Shaping a minibinder against a Sphingobium nucleotidyl transferase domain

The surface that the binder covers is mostly helical, with exposed aromatic and methionine side chains bordered by charged ones. It belongs to a polymerase nucleotidyl transferase domain-containing protein from Sphingobium, and the binder is a helical minibinder of 89 residues. All structures and outcomes here are computed, so each verdict reflects a predicted interface and no measured affinity.

Target sequence: MVAEAEAINADATMIHTITLLAAFGSYLTDKEVLGDLDVAIQFKPRWTPENFDALKRQFAIDHPMPPSTRRDYFGRMFWPETKLRRRIKVGRGISLHDFSELEILGCPYRVVF

Starting binder: MTAREALIEIFLKNASKRNRKLVEIFVRQIEKADNDEFFEMLRYKLSYALFESTDGEFTALNRKLENIIEAGQSEEGGEDGIDYEEIFQ

Predicted starting complex, target first:
Amino acid sequence: MVAEAEAINADATMIHTITLLAAFGSYLTDKEVLGDLDVAIQFKPRWTPENFDALKRQFAIDHPMPPSTRRDYFGRMFWPETKLRRRIKVGRGISLHDFSELEILGCPYRVVF
Amino acid sequence: MTAREALIEIFLKNASKRNRKLVEIFVRQIEKADNDEFFEMLRYKLSYALFESTDGEFTALNRKLENIIEAGQSEEGGEDGIDYEEIFQ
């Protein structure tokens, strides 16, 4: 997970930078956990007003929308974020949450990235 | 009604079942953000929503959102002088 976050941040074709990963929930107990790891994420845009059009075009070439995403206005709008979330999550047994959910829950967490 | 409140209402009204969670996350960000940086960020998201699209309904929705953003960024003489109901037409 941390290695993939580093890879995403080093990948010039991605248009967001991961700024925080935090483990929470059963991960913080002394018990061995065999289920999904609860992880909260924050990220920020990498673009500026000057380079946005170029980054947008290159991202669309390198990371094309699936057909179901393309047919949905909000699916299109959030595709860059969805792609990033999928890349962090896929094949790793994690349950990924926006960090704002931890603020609502008020639960303990441990920053790992 | 503020531009931010109007945008939240549009986002929640138009969210599909598939996208509801993503929209709710974004709405929470809308409620917390500084106005200037939020409106600028939203313009970038709108640009991406239309990227290589020919769908007339997407274009119409995008235009409604742009109009609300422009109204919210415009500092006219009164904060409550904007009729967002007309913009939604």

Each round makes several replacements in the current lead, initially the starting binder, and is compared with it. Replaced residues always belong to the binder, and the partners they touch belong to the target.

Round 1 combines L46A, Y48I and F51E. In the third helix, L46 grazes Y73 and M77, while Y48 lies against K56, F59, M65, W79 and P80. The loop residue F51 rests on K56, R57 and A60, its backbone hydrogen bonded to R76. Computed binding is essentially unchanged, and the lead stays. A46 still grazes Y73, I48 meets W47, F52, M77 and P80, and E51 lies against R76 alone. Gains and losses may cancel.

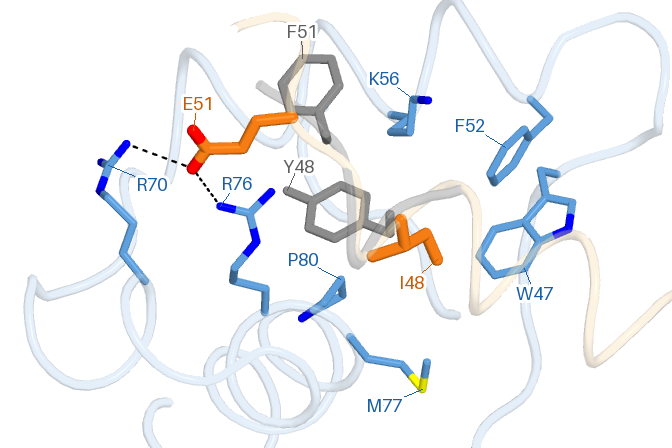
Y48I and F51E near target W47, F52, K56 and R76, with old side chains gray, new ones orange and target residues blue. These views use one predicted model apiece and draw its polar contacts as dashes; the discussion ignores those that don't recur across predictions.

Round 2 pairs Y48I with F58I and N62D in the fourth helix, where F58 covers R71, D72, Y73 and R76, and N62 hydrogen bonds to Y73. Computed binding goes up, and this becomes the current lead. I48 fits against F52, K56, M77 and P80, D62 keeps the hydrogen bond, and I58 has no steady partner. Binder E52 also gains a salt bridge with target R70. A compact hydrophobic residue may suit position 48, though the credit is shared.

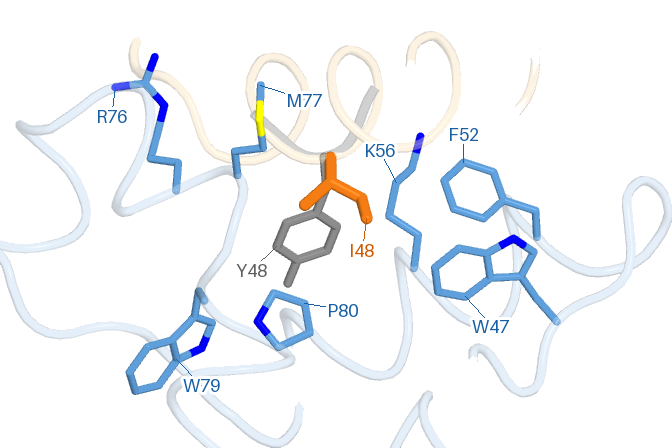
Y48I among target F52, K56, M77, W79 and P80.

In round 3, F11M alters a first-helix ring lying on F74 and M77, and F51E alters the ring on K56, R57 and A60. The variant is a far poorer predicted binder. The pose shifts, M11 retains only F74, E51 scarcely reaches its neighbours, and binder D62 and L65 leave target Y73. Lost nonpolar contact is a plausible cause, although F51E was tolerated in the different setting of round 1.

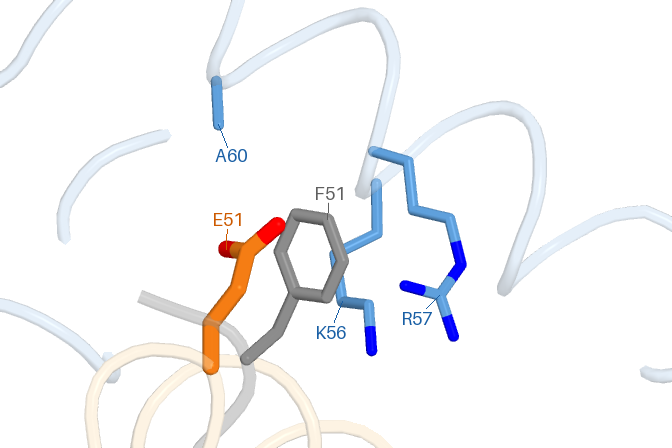
F51E beside target K56, R57 and A60.

Round 4 brings L46F, at the edge of Y73 and M77, and E57L, at a fourth-helix glutamate salt bridged to R76. Computed binding falls steeply, and no reliable complex emerges. Leucine cannot keep the charge pair and phenylalanine may crowd a tight space, but neither explanation is tested alone.

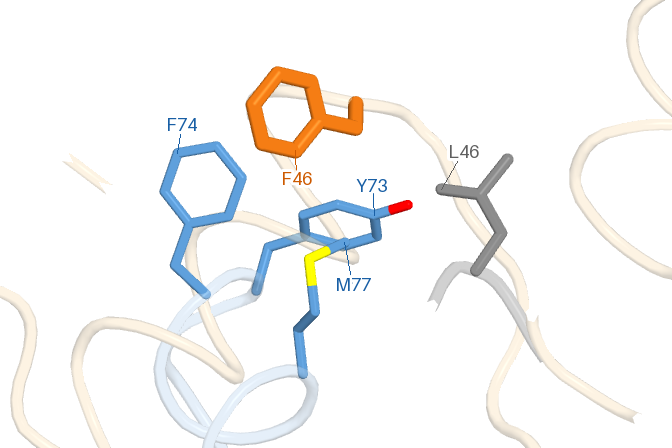
L46F laid onto the earlier design's pose, near target Y73, F74 and M77.

Round 5 joins N14S, K45Y and F51E. N14 touches F74, K45 lies along M77 and F78 while pairing with E81, and F51 sits on K56, R57 and A60. The result is a much poorer predicted binder. With no dependable pose, contacts cannot explain it, though F51E is shared with round 3.

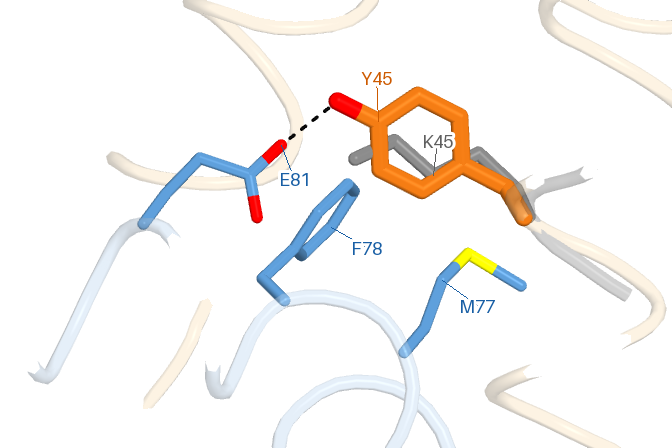
K45Y with target M77, F78 and E81.

Round 6 tries I25V, at a second-helix contact with D98, and S53D, at a loop contact with R76. Computed binding holds about level, leaving the lead in place. V25 still reaches D98 and D53 only brushes R57, suggesting some latitude at both positions.

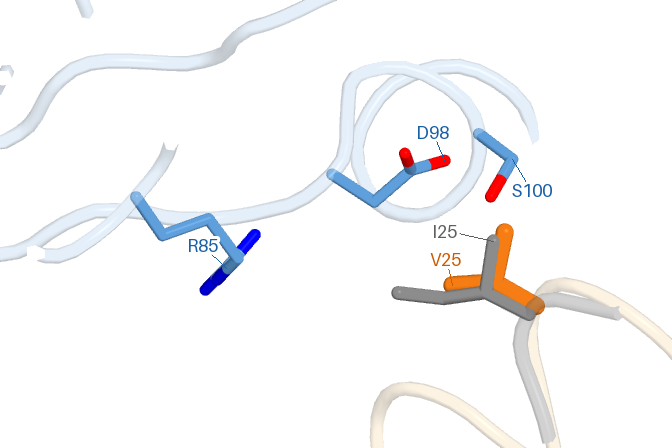
I25V near target R85, D98 and S100.

Round 7 returns to K45Y, now with N19S and E52G. K45 has the partners described above, N19 bonds to D72 and touches F74, and E52 lies on M65 and R76 while pairing with R70. This is a better predicted binder and takes over as lead. Y45 spreads across W47, M77 and F78 and hydrogen bonds to E81, while S19 keeps F74 and G52 keeps a backbone bond to R70. Tyrosine plausibly suits a hydrophobic patch with a polar rim, although round 5 shows that it cannot carry every combination.

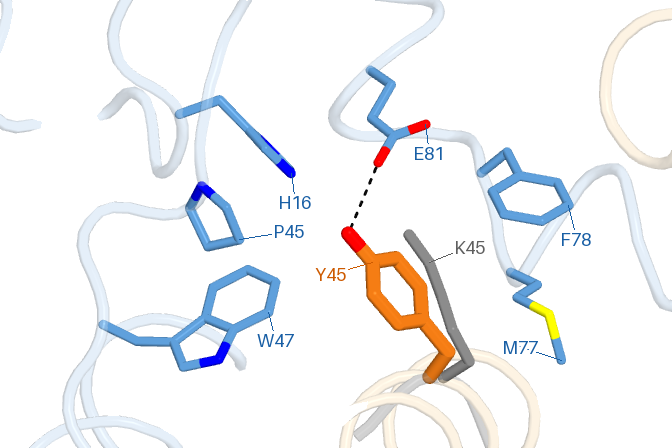
K45Y among target H16, W47, M77, F78 and E81.

Round 8 makes S16N, Y44W and G52W. S16 hydrogen bonds to D72, Y44 rests on W47 and F52, and G52 binds R70 through its backbone. Computed binding goes down sharply. Yet N16 keeps its bond, W44 adds I15, and W52 reaches A60, M65, R76 and W79. The contacts do not readily explain the drop, though the bulky rings may strain the fit.

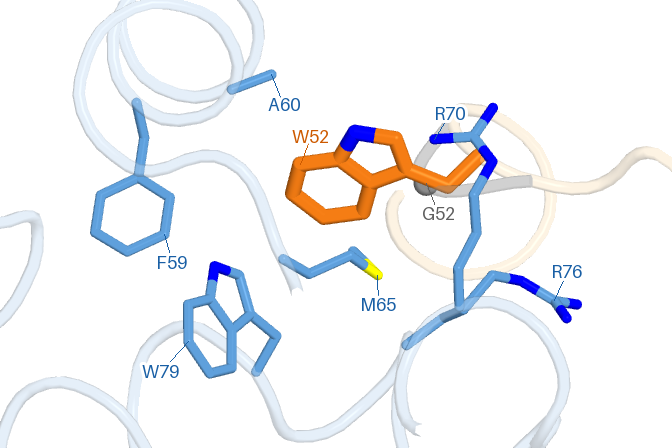
G52W near target A60, M65, R70, R76 and W79.

Round 9 comprises F11M, N35P, S47D and F88I. F11 touches F74 and M77, S47 touches F52 and hydrogen bonds to K56, and N35 and F88 have no steady partners. Computed binding rises, and all four are carried forward. D47 forms a salt bridge with K56, a likely contributor, while P35 and I88 stay out of contact. M11 again keeps only F74, so that replacement need not be harmful, which casts more suspicion on F51E in round 3.

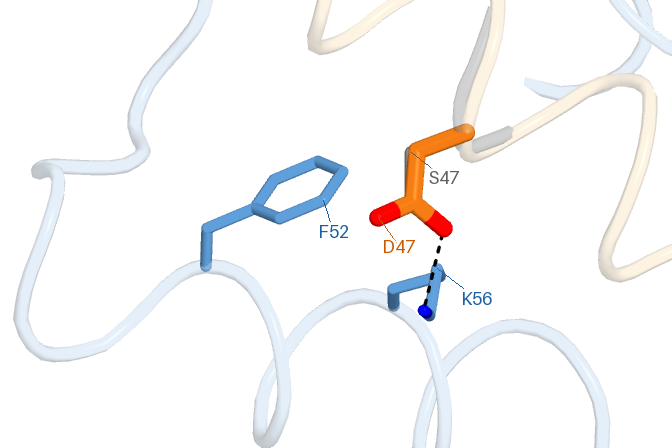
S47D beside target F52 and K56.

Round 10 introduces M11L, on F74, and R18S, which replaces a second-helix arginine skimming S68 and D72. Predicted binding hardly moves, and neither is kept. L11 still meets F74 and S18 skims D72. Position 11 appears to accept several hydrophobic shapes.

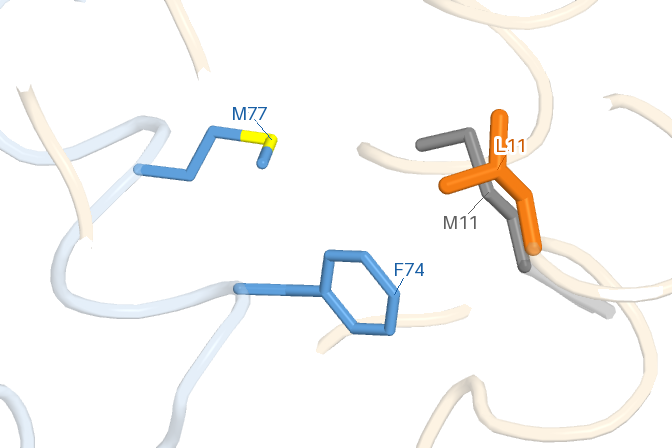
M11L near target F74 and M77.

Round 11 groups A15S, R28L, F51L and L61A. A15 grazes F74, R28 hydrogen bonds to S100 and lies on I104, F51 covers K56, R57 and A60, and L61 contacts Y73 and F74. A far poorer predicted binder results. S15 touches F74, but L28 loses the hydrogen bond, L51 keeps only K56, and A61 loses both rings. Contact thins at several sites, any of which could matter.

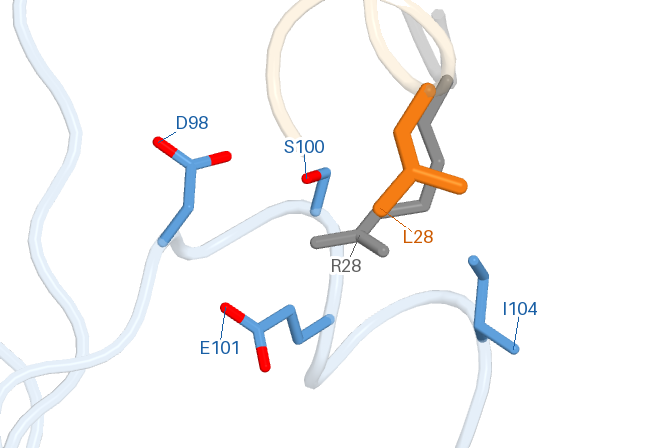
R28L near target D98, S100, E101 and I104.

In round 12 the replacements are L22Q, Y44T and D47A. L22 sits on F78, Y44 on W47, P49 and F52, and D47 on F52, paired with K56. Computed binding drops a long way, and the binder cannot be placed with confidence. Giving up hydrophobic cover along with a salt bridge is a likely reason.

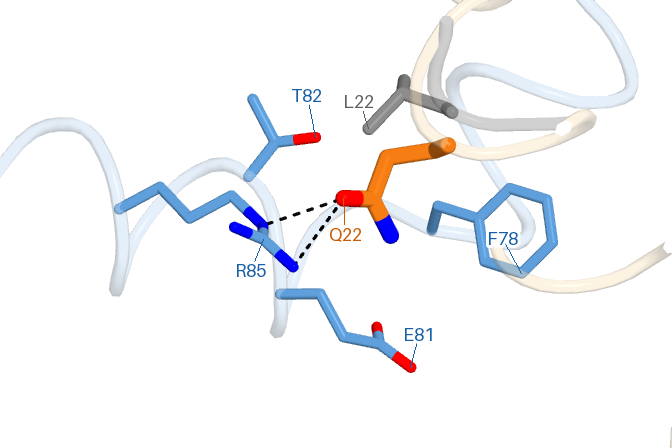
L22Q near target F78, E81, T82 and R85.

Round 13 makes L42V and L50G at two third-helix leucines with no steady target partners. The variant is a better predicted binder and becomes the current lead. V42 remains out of contact and G50 only grazes R76, but the backbone of binder F51 regains its bond to target R76, and binder I58 meets target D72 and Y73. The effect seems indirect, perhaps because glycine lets the end of the helix settle differently.

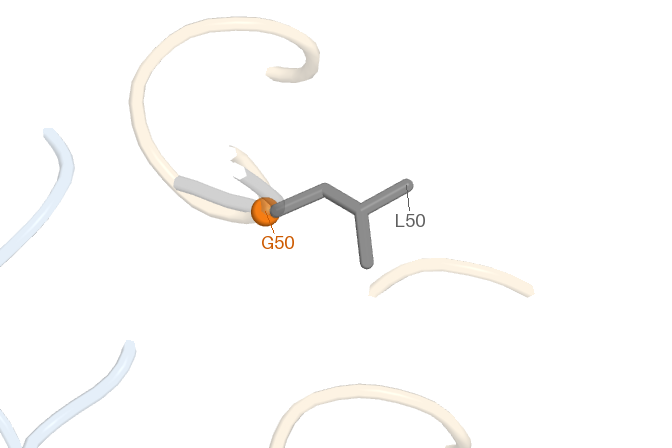
L50G, with no target residue close enough to be drawn.

Round 14 applies R18E, Y45M and F51T. R18 now hydrogen bonds to S68, Y45 bonds to H16 and E81 while covering W47, M77 and F78, and F51 holds its usual site and the R76 bond. Computed binding goes down heavily, with no trustworthy pose. Losing two aromatic rings may be responsible, as may placing an acid near target D72.

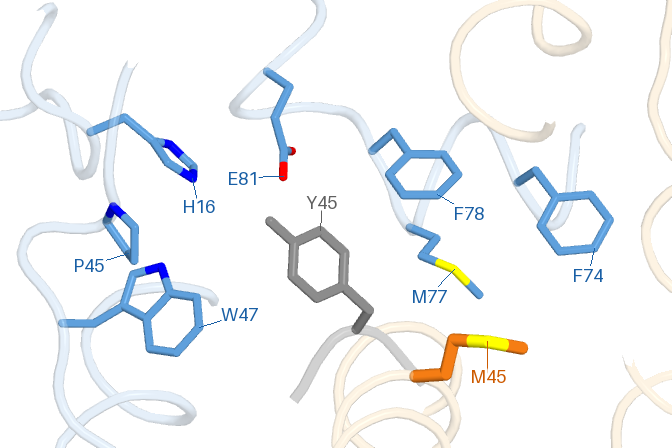
Y45M among target H16, W47, M77, F78 and E81.

Round 15 tests V23R, F26L and L61M, where V23 touches F74, F26 touches F78, and L61 touches Y73 and F74. This variant is a much poorer predicted binder and has no credible placement. A charge against the aromatic ridge could be costly, but the other replacements disturb the same surface.

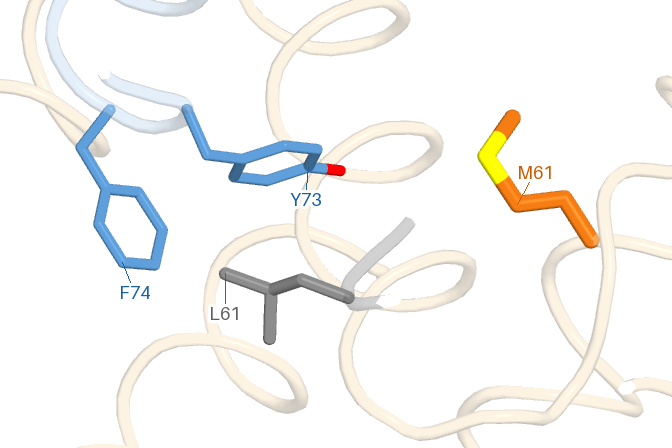
L61M laid onto the earlier design's pose, beside target Y73 and F74.

Round 16 puts Y45V, I48E and A49R into the third helix. Y45 spans the patch around F78, I48 meets W47, F52, M77 and P80, and A49 tucks against Y73 and M77 with a backbone bond to R76. Computed binding falls greatly. In a shifted pose, V45 keeps only M77 and R49 barely reaches Y73. E48 forms salt bridges with K56 and R76, but binder D47 loses target K56. New charge pairs apparently cannot make up for the lost hydrophobic fit.

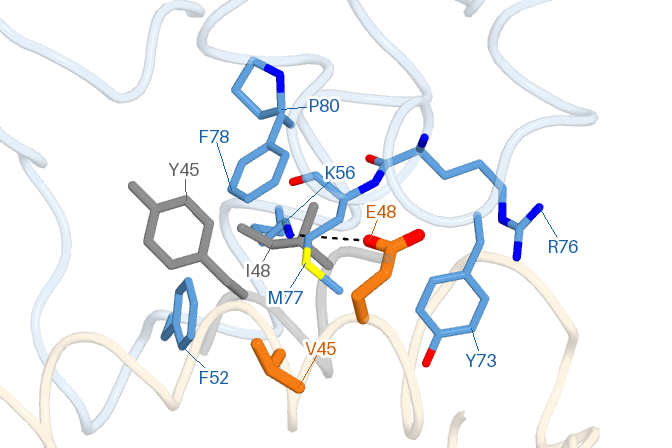
I48E and Y45V near target K56, R76, M77 and F78.

Round 17 couples D47F with D62A. D47 touches F52 and pairs with K56, while D62 hydrogen bonds to Y73. The design is a far poorer predicted binder. The pose moves and neither new residue finds a steady partner, suggesting that one or both aspartates help to position the binder.

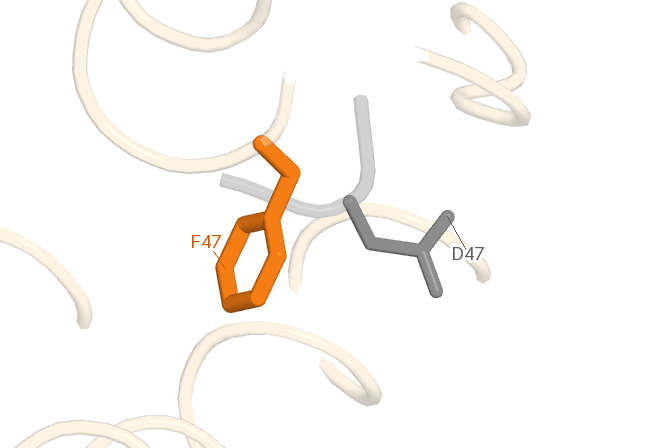
D47F with the old binder laid onto the new pose and no target residue close enough to be drawn.

The best design is that of round 13, which accumulates the replacements of rounds 2, 7, 9 and 13. It is a far better predicted binder than the start, with a confidently modelled interface.

Final binder: MTAREALIEIMLKNASKRSRKLVEIFVRQIEKADPDEFFEMVRYYLDIAGFGSTDGEITALDRKLENIIEAGQSEEGGEDGIDYEEIIQ

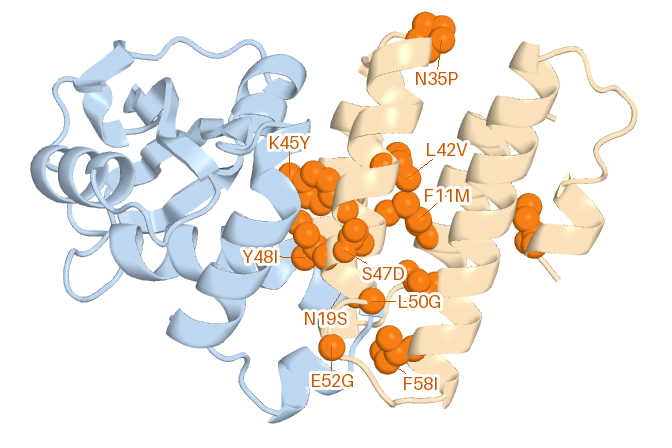
The final complex, with the target pale blue, the binder pale orange and side chains that differ from the start as orange spheres.

The predictions favor hydrophobic cover for target Y73, F74, M77 and F78, supplied by binder positions 11, 22, 23, 26, 49, 61 and 65, with some freedom of shape at 11. The binder's third helix carries much of the remaining interface, with tyrosines at 44 and 45 against target W47, a compact hydrophobic residue at 48 and a small one at 49. Just beyond it, the favored loop has phenylalanine at 51 between glycines at 50 and 52. Polar contacts frame this core, linking binder D47 to target K56, binder D62 to target Y73, binder Y45 to target H16 and E81, and binder R28 to target S100.

Since replacements always came in groups, these preferences remain inferences. The predictions generally disfavor giving up the ring at 51, shrinking the hydrophobic contacts at 44, 45 and 61, putting charges into the core, adding bulk at 46 or 52, and replacing the aspartates at 47 and 62 with nonpolar side chains.